# Editing a minibinder against a Roadblock/LC7 protein

The target was a Roadblock/LC7 domain-containing protein from Paracoccaceae.

Target sequence: MTPSALNAFRRKLTDCELAVYVDLESRTVLSSDGALHFPQEYLDALCACAADLLASGPKREGPVEHVLFLSPTGSRMFFRNLAEPNEALCCICAAEVAVGTLIDTARAALAGEDPAE

Starting minibinder: MYLLIFKYKENGKPRKVIVARIFDSLEEAEKFAKEEEKLYKLKAKSIIKIKKIKSVNIKDVIGEIKEV

Co-folded model of the target and the binder:
Amino acid sequence: MTPSALNAFRRKLTDCELAVYVDLESRTVLSSDGALHFPQEYLDALCACAADLLASGPKREGPVEHVLFLSPTGSRMFFRNLAEPNEALCCICAAEVAVGTLIDTARAALAGEDPAE
Amino acid sequence: MYLLIFKYKENGKPRKVIVARIFDSLEEAEKFAKEEEKLYKLKAKSIIKIKKIKSVNIKDVIGEIKEV
């Protein structure tokens, strides 16, 4: 995903402070967009969290597609790109987001409803 | 505080969505789980775990998620 696509996704969410697109295999940040400046160490740590969460799972149930961590003080969310399964979209929001709306928004963004190719 | 972990299964395919959420009370955690089943268009979900915790630590939450 391009930085402009990350910005478009982030702006669809309430109080989304950071969106990061990562390669899960190499544990590399591919692109990012934030409302504030985030140090590279923070982006790398978020990428490492994504790799740990999305690479793990019971083999009989298949790979984890999405992980949502929701708290009253903020949310961290990780969405596997099902079309390119070694890549994932990560985001941090300052507030809780409704799970169904969040998943639908991320699915649409990753599925290429954005014509920015 | 209570850590709720649950997952969704969609349309017979292994679409694995794991949600970990923090609540102040057990009643709030249970209410959230019921409301999400009504609002979310995915297949019925099952509660994996509700656990009392003292504080939020992302590394510990990752460990709990990996166990499900």
């Amino acid at each position: 995903m391009t930085p402009s696509a990350l910005n478009a996704f982030r702006r669809k969410l309430t109080d989304c402070e950071l969106a990061v697109y990562v390669d899960l295999e190499s544990r590399t940040v591919l692109s990012s967009d934030g409302a504030l400046h985030f140090p590279q160490e923070y982006l790398d740590a978020l990428c490492a969290c994504a790799a740990d969460l999305l690479a793990s799972g019971p083999k009989r149930e298949g790979p984890v597609e999405h992980v949502l961590f929701l708290s009253p003080t903020g949310s961290r969310m990780f969405f596997r790109n099902l079309a390119e399964p070694n890549e994932a979209l990560c985001c941090i929001c300052a507030a809780e987001v409704a799970v169904g709306t969040l998943i639908d928004t991320a699915r649409a963004a990753l599925a290429g409803e954005d014509p920015a190719e | 505080m209570y850590l709720l972990i649950f997952k969704y299964k969609e349309n017979g395919k292994p679409r694995k969505v794991i949600v970990a959420r923090i609540f102040d009370s057990l009643e709030e955690a249970e209410k959230f789980a019921k409301e999400e089943e009504k609002l979310y268009k995915l297949k019925a979900k099952s509660i994996i775990k509700i656990k009392k915790i003292k504080s939020v630590n992302i590394k510990d939450v990752i460990g709990e998620i990996k166990e499900v």

All structures and outcomes described here were predicted by a model, and none was measured in an experiment.

## The binder's second strand and second helix

Candidate 1, R21L/K66N, left computed binding about where it was. On the binder's second strand, L21 still touched target L70 but lacked arginine's salt bridge to target E96. On the second helix, N66 gained a hydrogen bond to the backbone of target G57, perhaps offsetting that loss. The starting design remained the current lead.

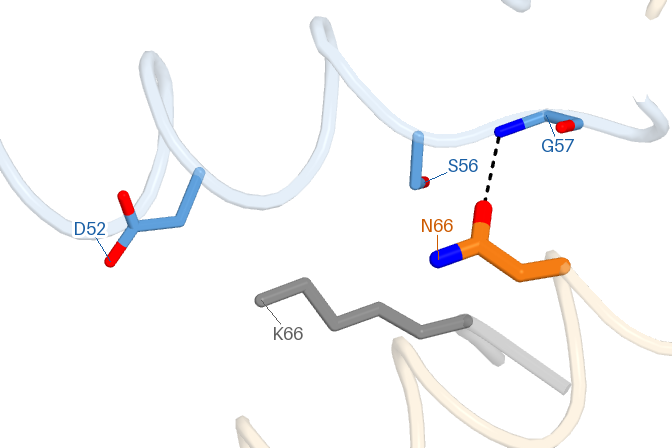
K66N beside target D52, S56 and G57, with the old side chain gray, the new one orange and target residues blue. Each close-up shows one of several predicted models, with close polar atoms joined by dashes; the text goes by what most predictions agree on, which may be fewer bonds.

With candidate 2, K7Y/K16Y, computed binding went down. These lysines, on the binder's first and second strands, had both formed salt bridges with target E61. The variant could not be placed reliably, so the loss of charge pairing was only a possible cause.

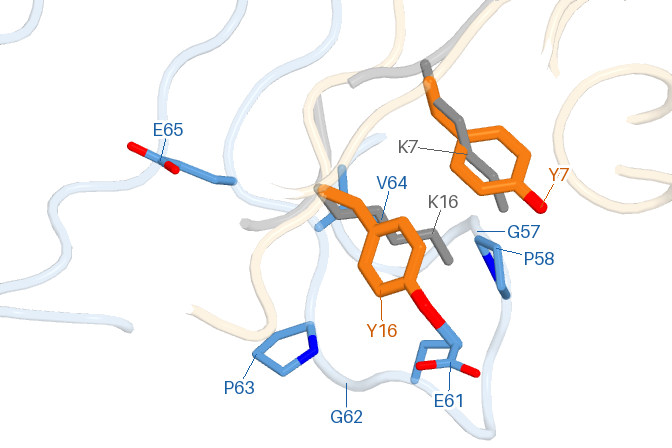
K7Y and K16Y near target E61, V64 and E65.

Computed binding also fell for candidate 3, E36N/I65F/K66I. In the binder's second helix, I65 had rested on target L53 and K66 had only grazed the surface, while E36 in the first helix had no lasting contact. Phenylalanine may have been too bulky, but no dependable complex emerged to show it.

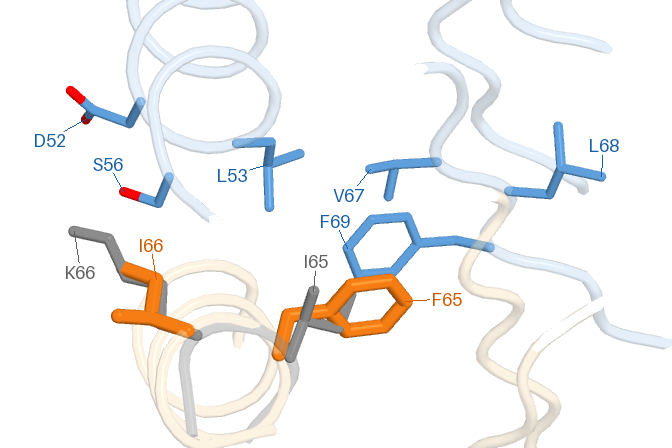
I65F and K66I near target D52, L53 and S56.

Candidate 4, R15Y/R21K/I58L, raised computed binding and became the current lead. In the loop before the second strand, Y15 removed a positive charge near target R107 and made a backbone hydrogen bond to target E61. K21 preserved the bridge to target E96. On the second helix, L58 reached target R76 and F78 as well as F69. Less repulsion and broader packing could both have contributed.

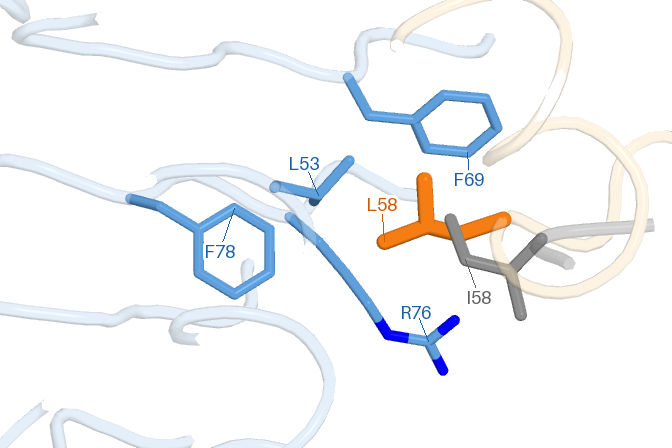
I58L among target L53, F69, R76 and F78.

Candidate 5, I18M/V19I/A20Y, made no appreciable difference to computed binding and was set aside. Along the second strand, M18 reached target G57 and E61, Y20 met target P58 and F69, and I19 lost touch with target L70. The binder shifted, but positions 18 and 20 kept the backbone hydrogen bonds pairing them with the target's strand, which may explain the tolerance.

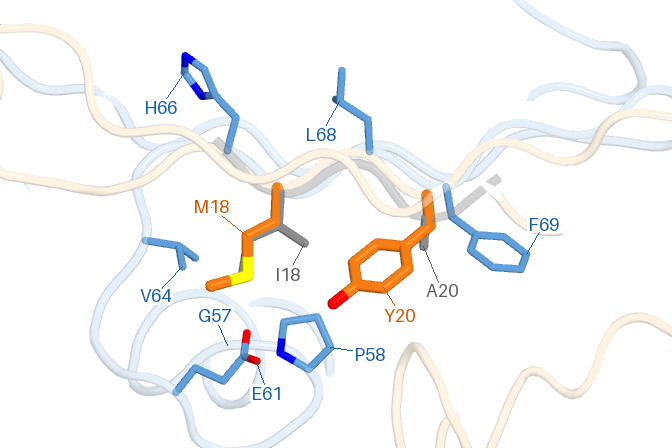
I18M and A20Y near target P58, E61, V64 and F69.

For candidate 6, E10D/I18V/L58R, computed binding dropped sharply. Shortening binder loop residue 10 cost a salt bridge to target R107, and V18 no longer reached target V64. In the shifted complex, R58 touched target C49 instead of F69, R76 and F78. Each edit removed contacts, so none could be blamed alone.

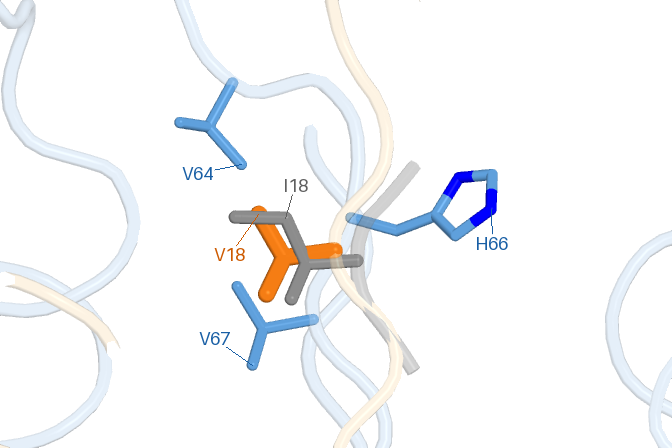
I18V beside target V64, H66 and V67.

## The second strand and the loop leading into it

Candidate 7, Y15R/K16R/K21D, sent computed binding far down. Its placement was too uncertain to read new contacts, but the charges suggested a reason. Aspartate put a negative charge where lysine had paired with target E96, and R15 restored a positive one that had earlier sat near target R107.

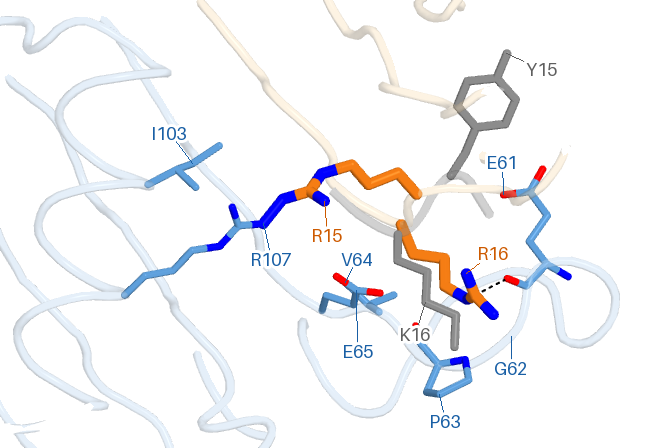
Y15R and K16R near target E61, E65 and R107.

Candidate 8, P14I/I18W/A20S, likewise lowered computed binding steeply and gave no trustworthy complex. Binder loop residue P14 had touched target E61, while I18 and A20 had supplied backbone bonds to target H66, L68 and L70. Flexible methionine had been tolerated at 18, but a rigid tryptophan might have crowded the paired strands.

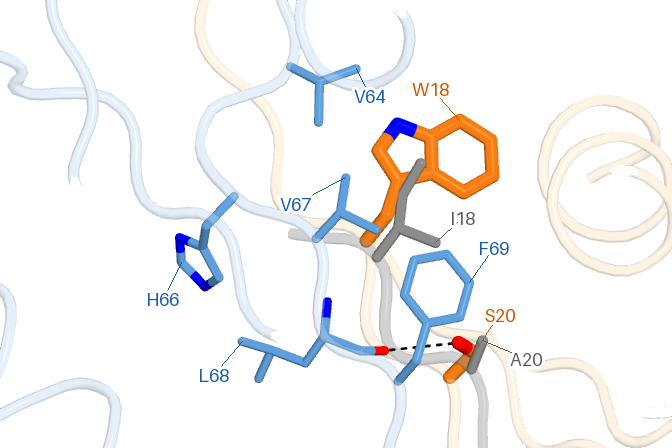
I18W and A20S along target V64, H66, L68 and F69.

With candidate 9, V17K/G63D, computed binding went up, making this the current lead. On the strand, K17 kept valine's contact with target H66 and extended to target E65, an acidic neighbor suited to lysine. D63, on the second helix, made no consistent contact. The binder also moved, settling Y15 against target P63 and E65 and pairing K7 with target E61, so the benefit may have been partly indirect.

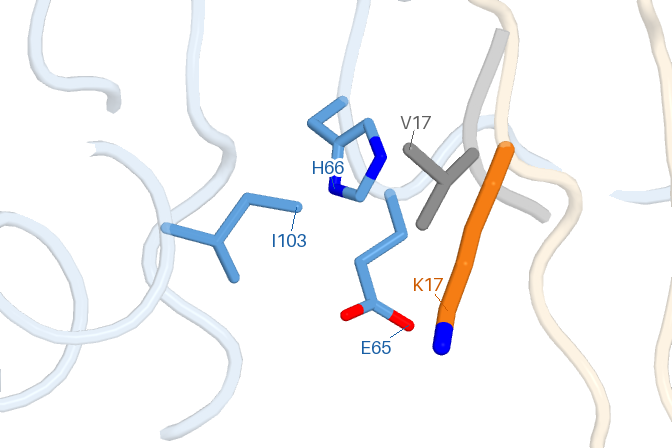
V17K near target E65, H66 and I103.

## The surface around target F69

Computed binding fell a long way with candidate 10, L3G/P14D/L58K, and the binder's position became uncertain. L3 and P14 had only brushed the target, whereas L58 had lain against target F69 and R76. Lysine probably suited neither that aromatic ring nor that positive charge, and glycine may also have weakened the binder's first strand.

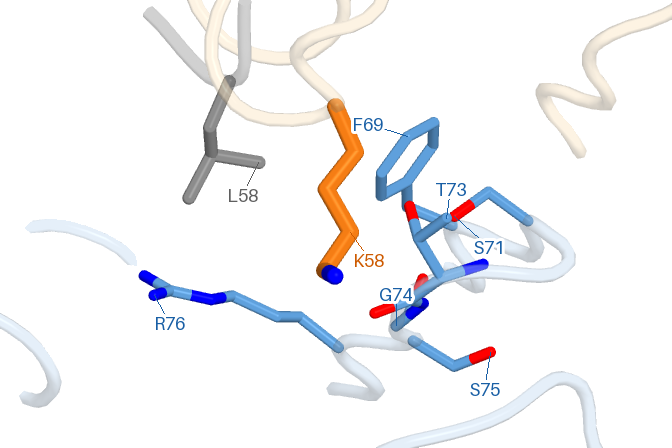
L58K, overlaid on the earlier design's pose, near target F69, S71 and R76.

Candidate 11, A20I/K21R/L58V, reduced computed binding. I20 kept alanine's contacts, and R21 kept the bridge to target E96. The shorter V58, however, left target F69 and R76 for C49, while binder I65 came away from target L53. Poorer helix packing seemed the likeliest explanation.

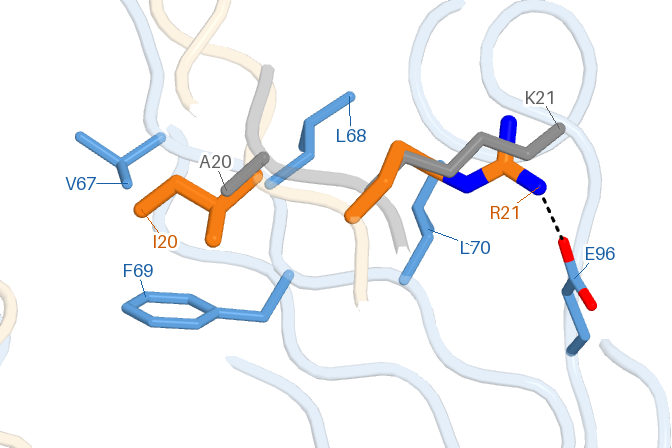
A20I and K21R near target L68, F69, L70 and E96.

## The target loop from E61 to E65

Computed binding held roughly steady for candidate 12, Y15P/K16Y/L58I, which was not adopted. P15 retained most of tyrosine's contacts, and I58 still met target F69 and R76. Y16 replaced the salt bridge to target E61 with a hydrogen bond, suggesting that this position did not require a charge.

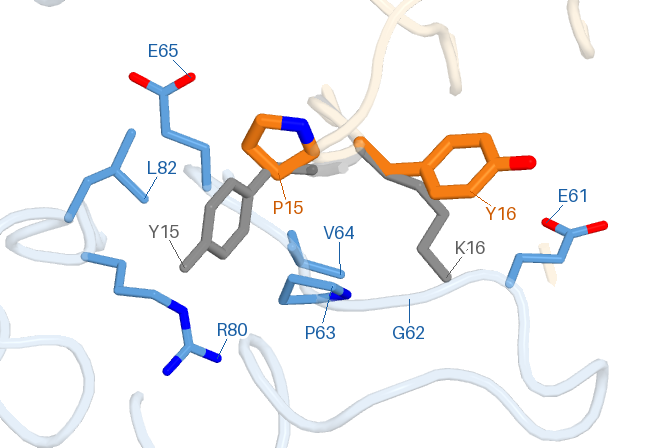
Y15P and K16Y near target E61, P63, E65 and L82.

Candidate 13, Y15F/V56I, brought computed binding down. Lacking the hydroxyl, F15 kept target P63, E65 and L82 but lost V64 and R80. In the loop before the second helix, I56 touched target F69 as valine had. Since proline had been tolerated at 15, the missing hydroxyl was at most a partial explanation.

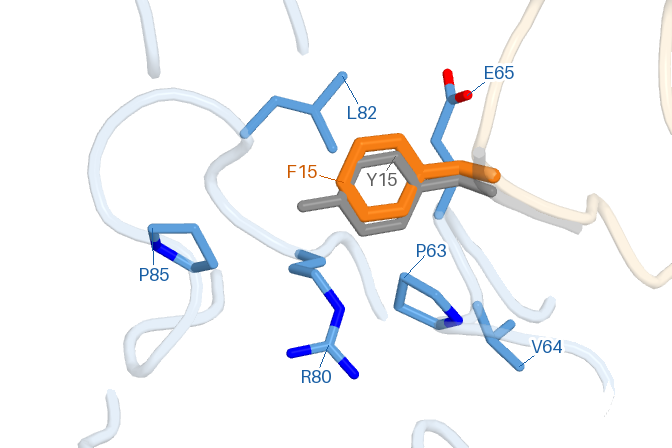
Y15F among target P63, V64, E65, R80 and L82.

Candidate 14, K16N/I22V/V61Y, increased computed binding and took over as the current lead. N16 gave up the bridge to target E61 but kept its backbone bonds to target P63 and E65, while neighboring K17 gained a salt bridge to that same E65. Farther along the strand, V22 exchanged target F69 for P72. On the helix, Y61 stayed against target F69, plausibly a good aromatic partner, and L58 regained target F78. No single edit could be credited.

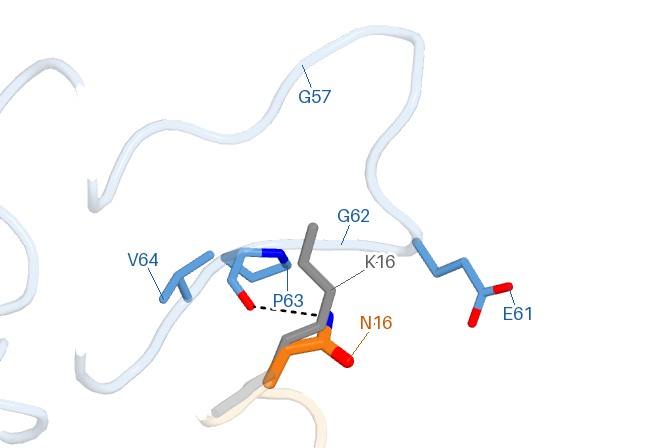
K16N beside target E61, G62, P63 and V64.

A large fall in computed binding followed candidate 15, K17L/V22E/K66Q. L17 lost the bridge to target E65, and Q66 left target D52 and L53. E22 lost both the backbone bond to target L70 and the packing against target S71 and P72. The binder shifted, perhaps because its strand had loosened at both ends.

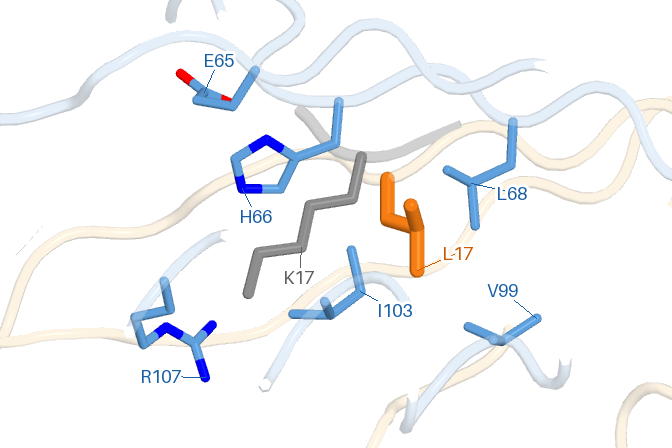
K17L near target E65, H66, L68 and R107.

## The paired strands and their flanks

Candidate 16, K9H/K21L, cut computed binding severely. Binder loop residue K9 had scarcely reached target E61, and H9 made no stable contact. L21 stayed on target L70 but lost the bridge to target E96. That loss was the likely cause, although leucine here had been tolerated in candidate 1, so the bridge's value may have depended on the surrounding sequence.

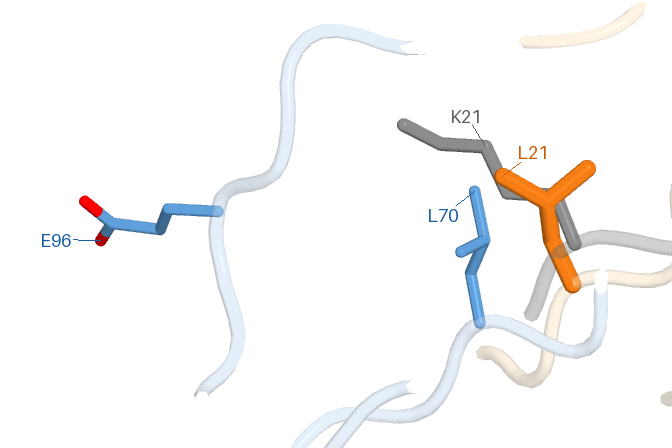
K21L beside target L70 and E96.

Candidate 17, K13E/N57K, left computed binding essentially unchanged, and the current lead stood. Both edits lay in binder loops. Before and after, position 13 had no regular partner and position 57 only skimmed target F69, which probably explained why their charges mattered little.

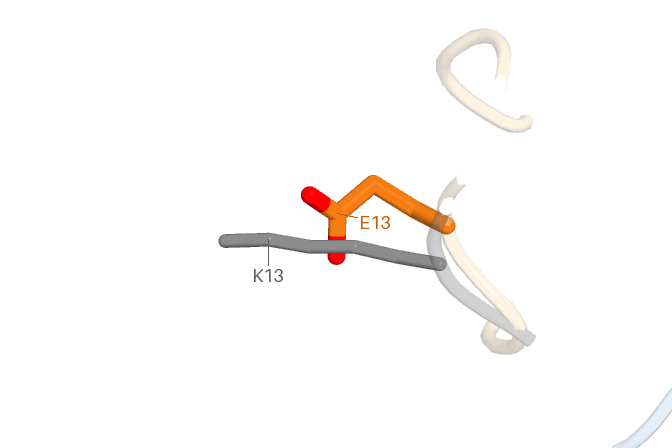
K13E, with no target residue close enough to be drawn.

With candidate 18, I18T/L58R, computed binding went down sharply. The smaller, more polar T18 kept its backbone bonds but lost target V64. R58 gave up leucine's packing against target C49, F69, R76 and F78, and its charge lay near that of R76. Every candidate with a positive residue at 58 had fared much worse, though always alongside other edits.

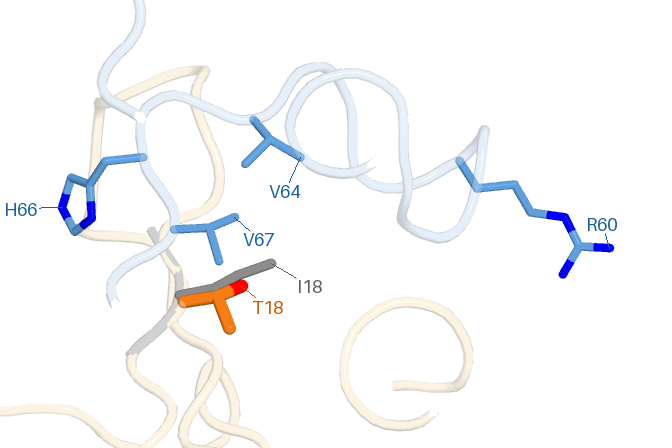
I18T near target V64, H66 and V67.

Candidate 19, P14V/I18E/A20G, also produced a steep decline in computed binding, with no reliable arrangement of the chains. P14 had been marginal, but I18 had covered target V64 and V67, and A20 had touched target F69. Glutamate presumably suited those valines poorly, and glycine may have made the strand too flexible.

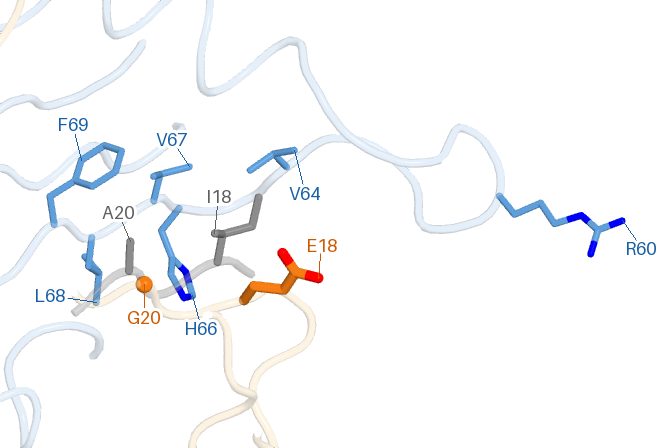
I18E and A20G along target V64, V67, L68 and F69.

## The whole interface

Candidate 14 was the best design overall, with computed binding far above that of the start. It carried R15Y/K16N/V17K/R21K/I22V/I58L/V61Y/G63D, and its interface was predicted with confidence.

Final minibinder: MYLLIFKYKENGKPYNKIVAKVFDSLEEAEKFAKEEEKLYKLKAKSIIKIKKIKSVNLKDYIDEIKEV

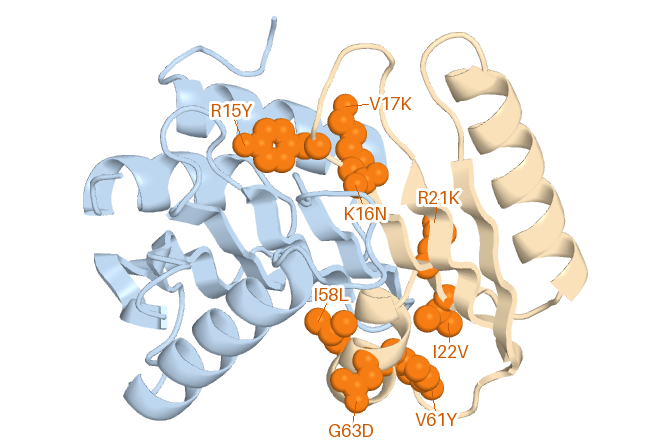
The final complex, with the target pale blue, the binder pale orange and side chains that differ from the start as orange spheres.

The predictions favored a binder strand, positions 16 to 22, paired through its backbone with target P63, E65, H66, L68 and L70. Its middle suited nonpolar side chains, notably isoleucine or methionine at 18, with V19, A20 and V22 continuing the packing. Lysines at 17 and 21 met target E65 and E96, Y15 covered the patch around target P63 and L82, and position 16 needed no charge.

On the second helix, they favored leucine at 58 against target C49, F69, R76 and F78, supported by Y61 on target F69 and by I62 and I65 on target L53.

Because edits came in groups, the things to avoid remained inferences: a positive or shortened side chain at 58, a small, polar or very bulky one at 18, an acidic one at 22, and the loss of positive charge at 17 or 21.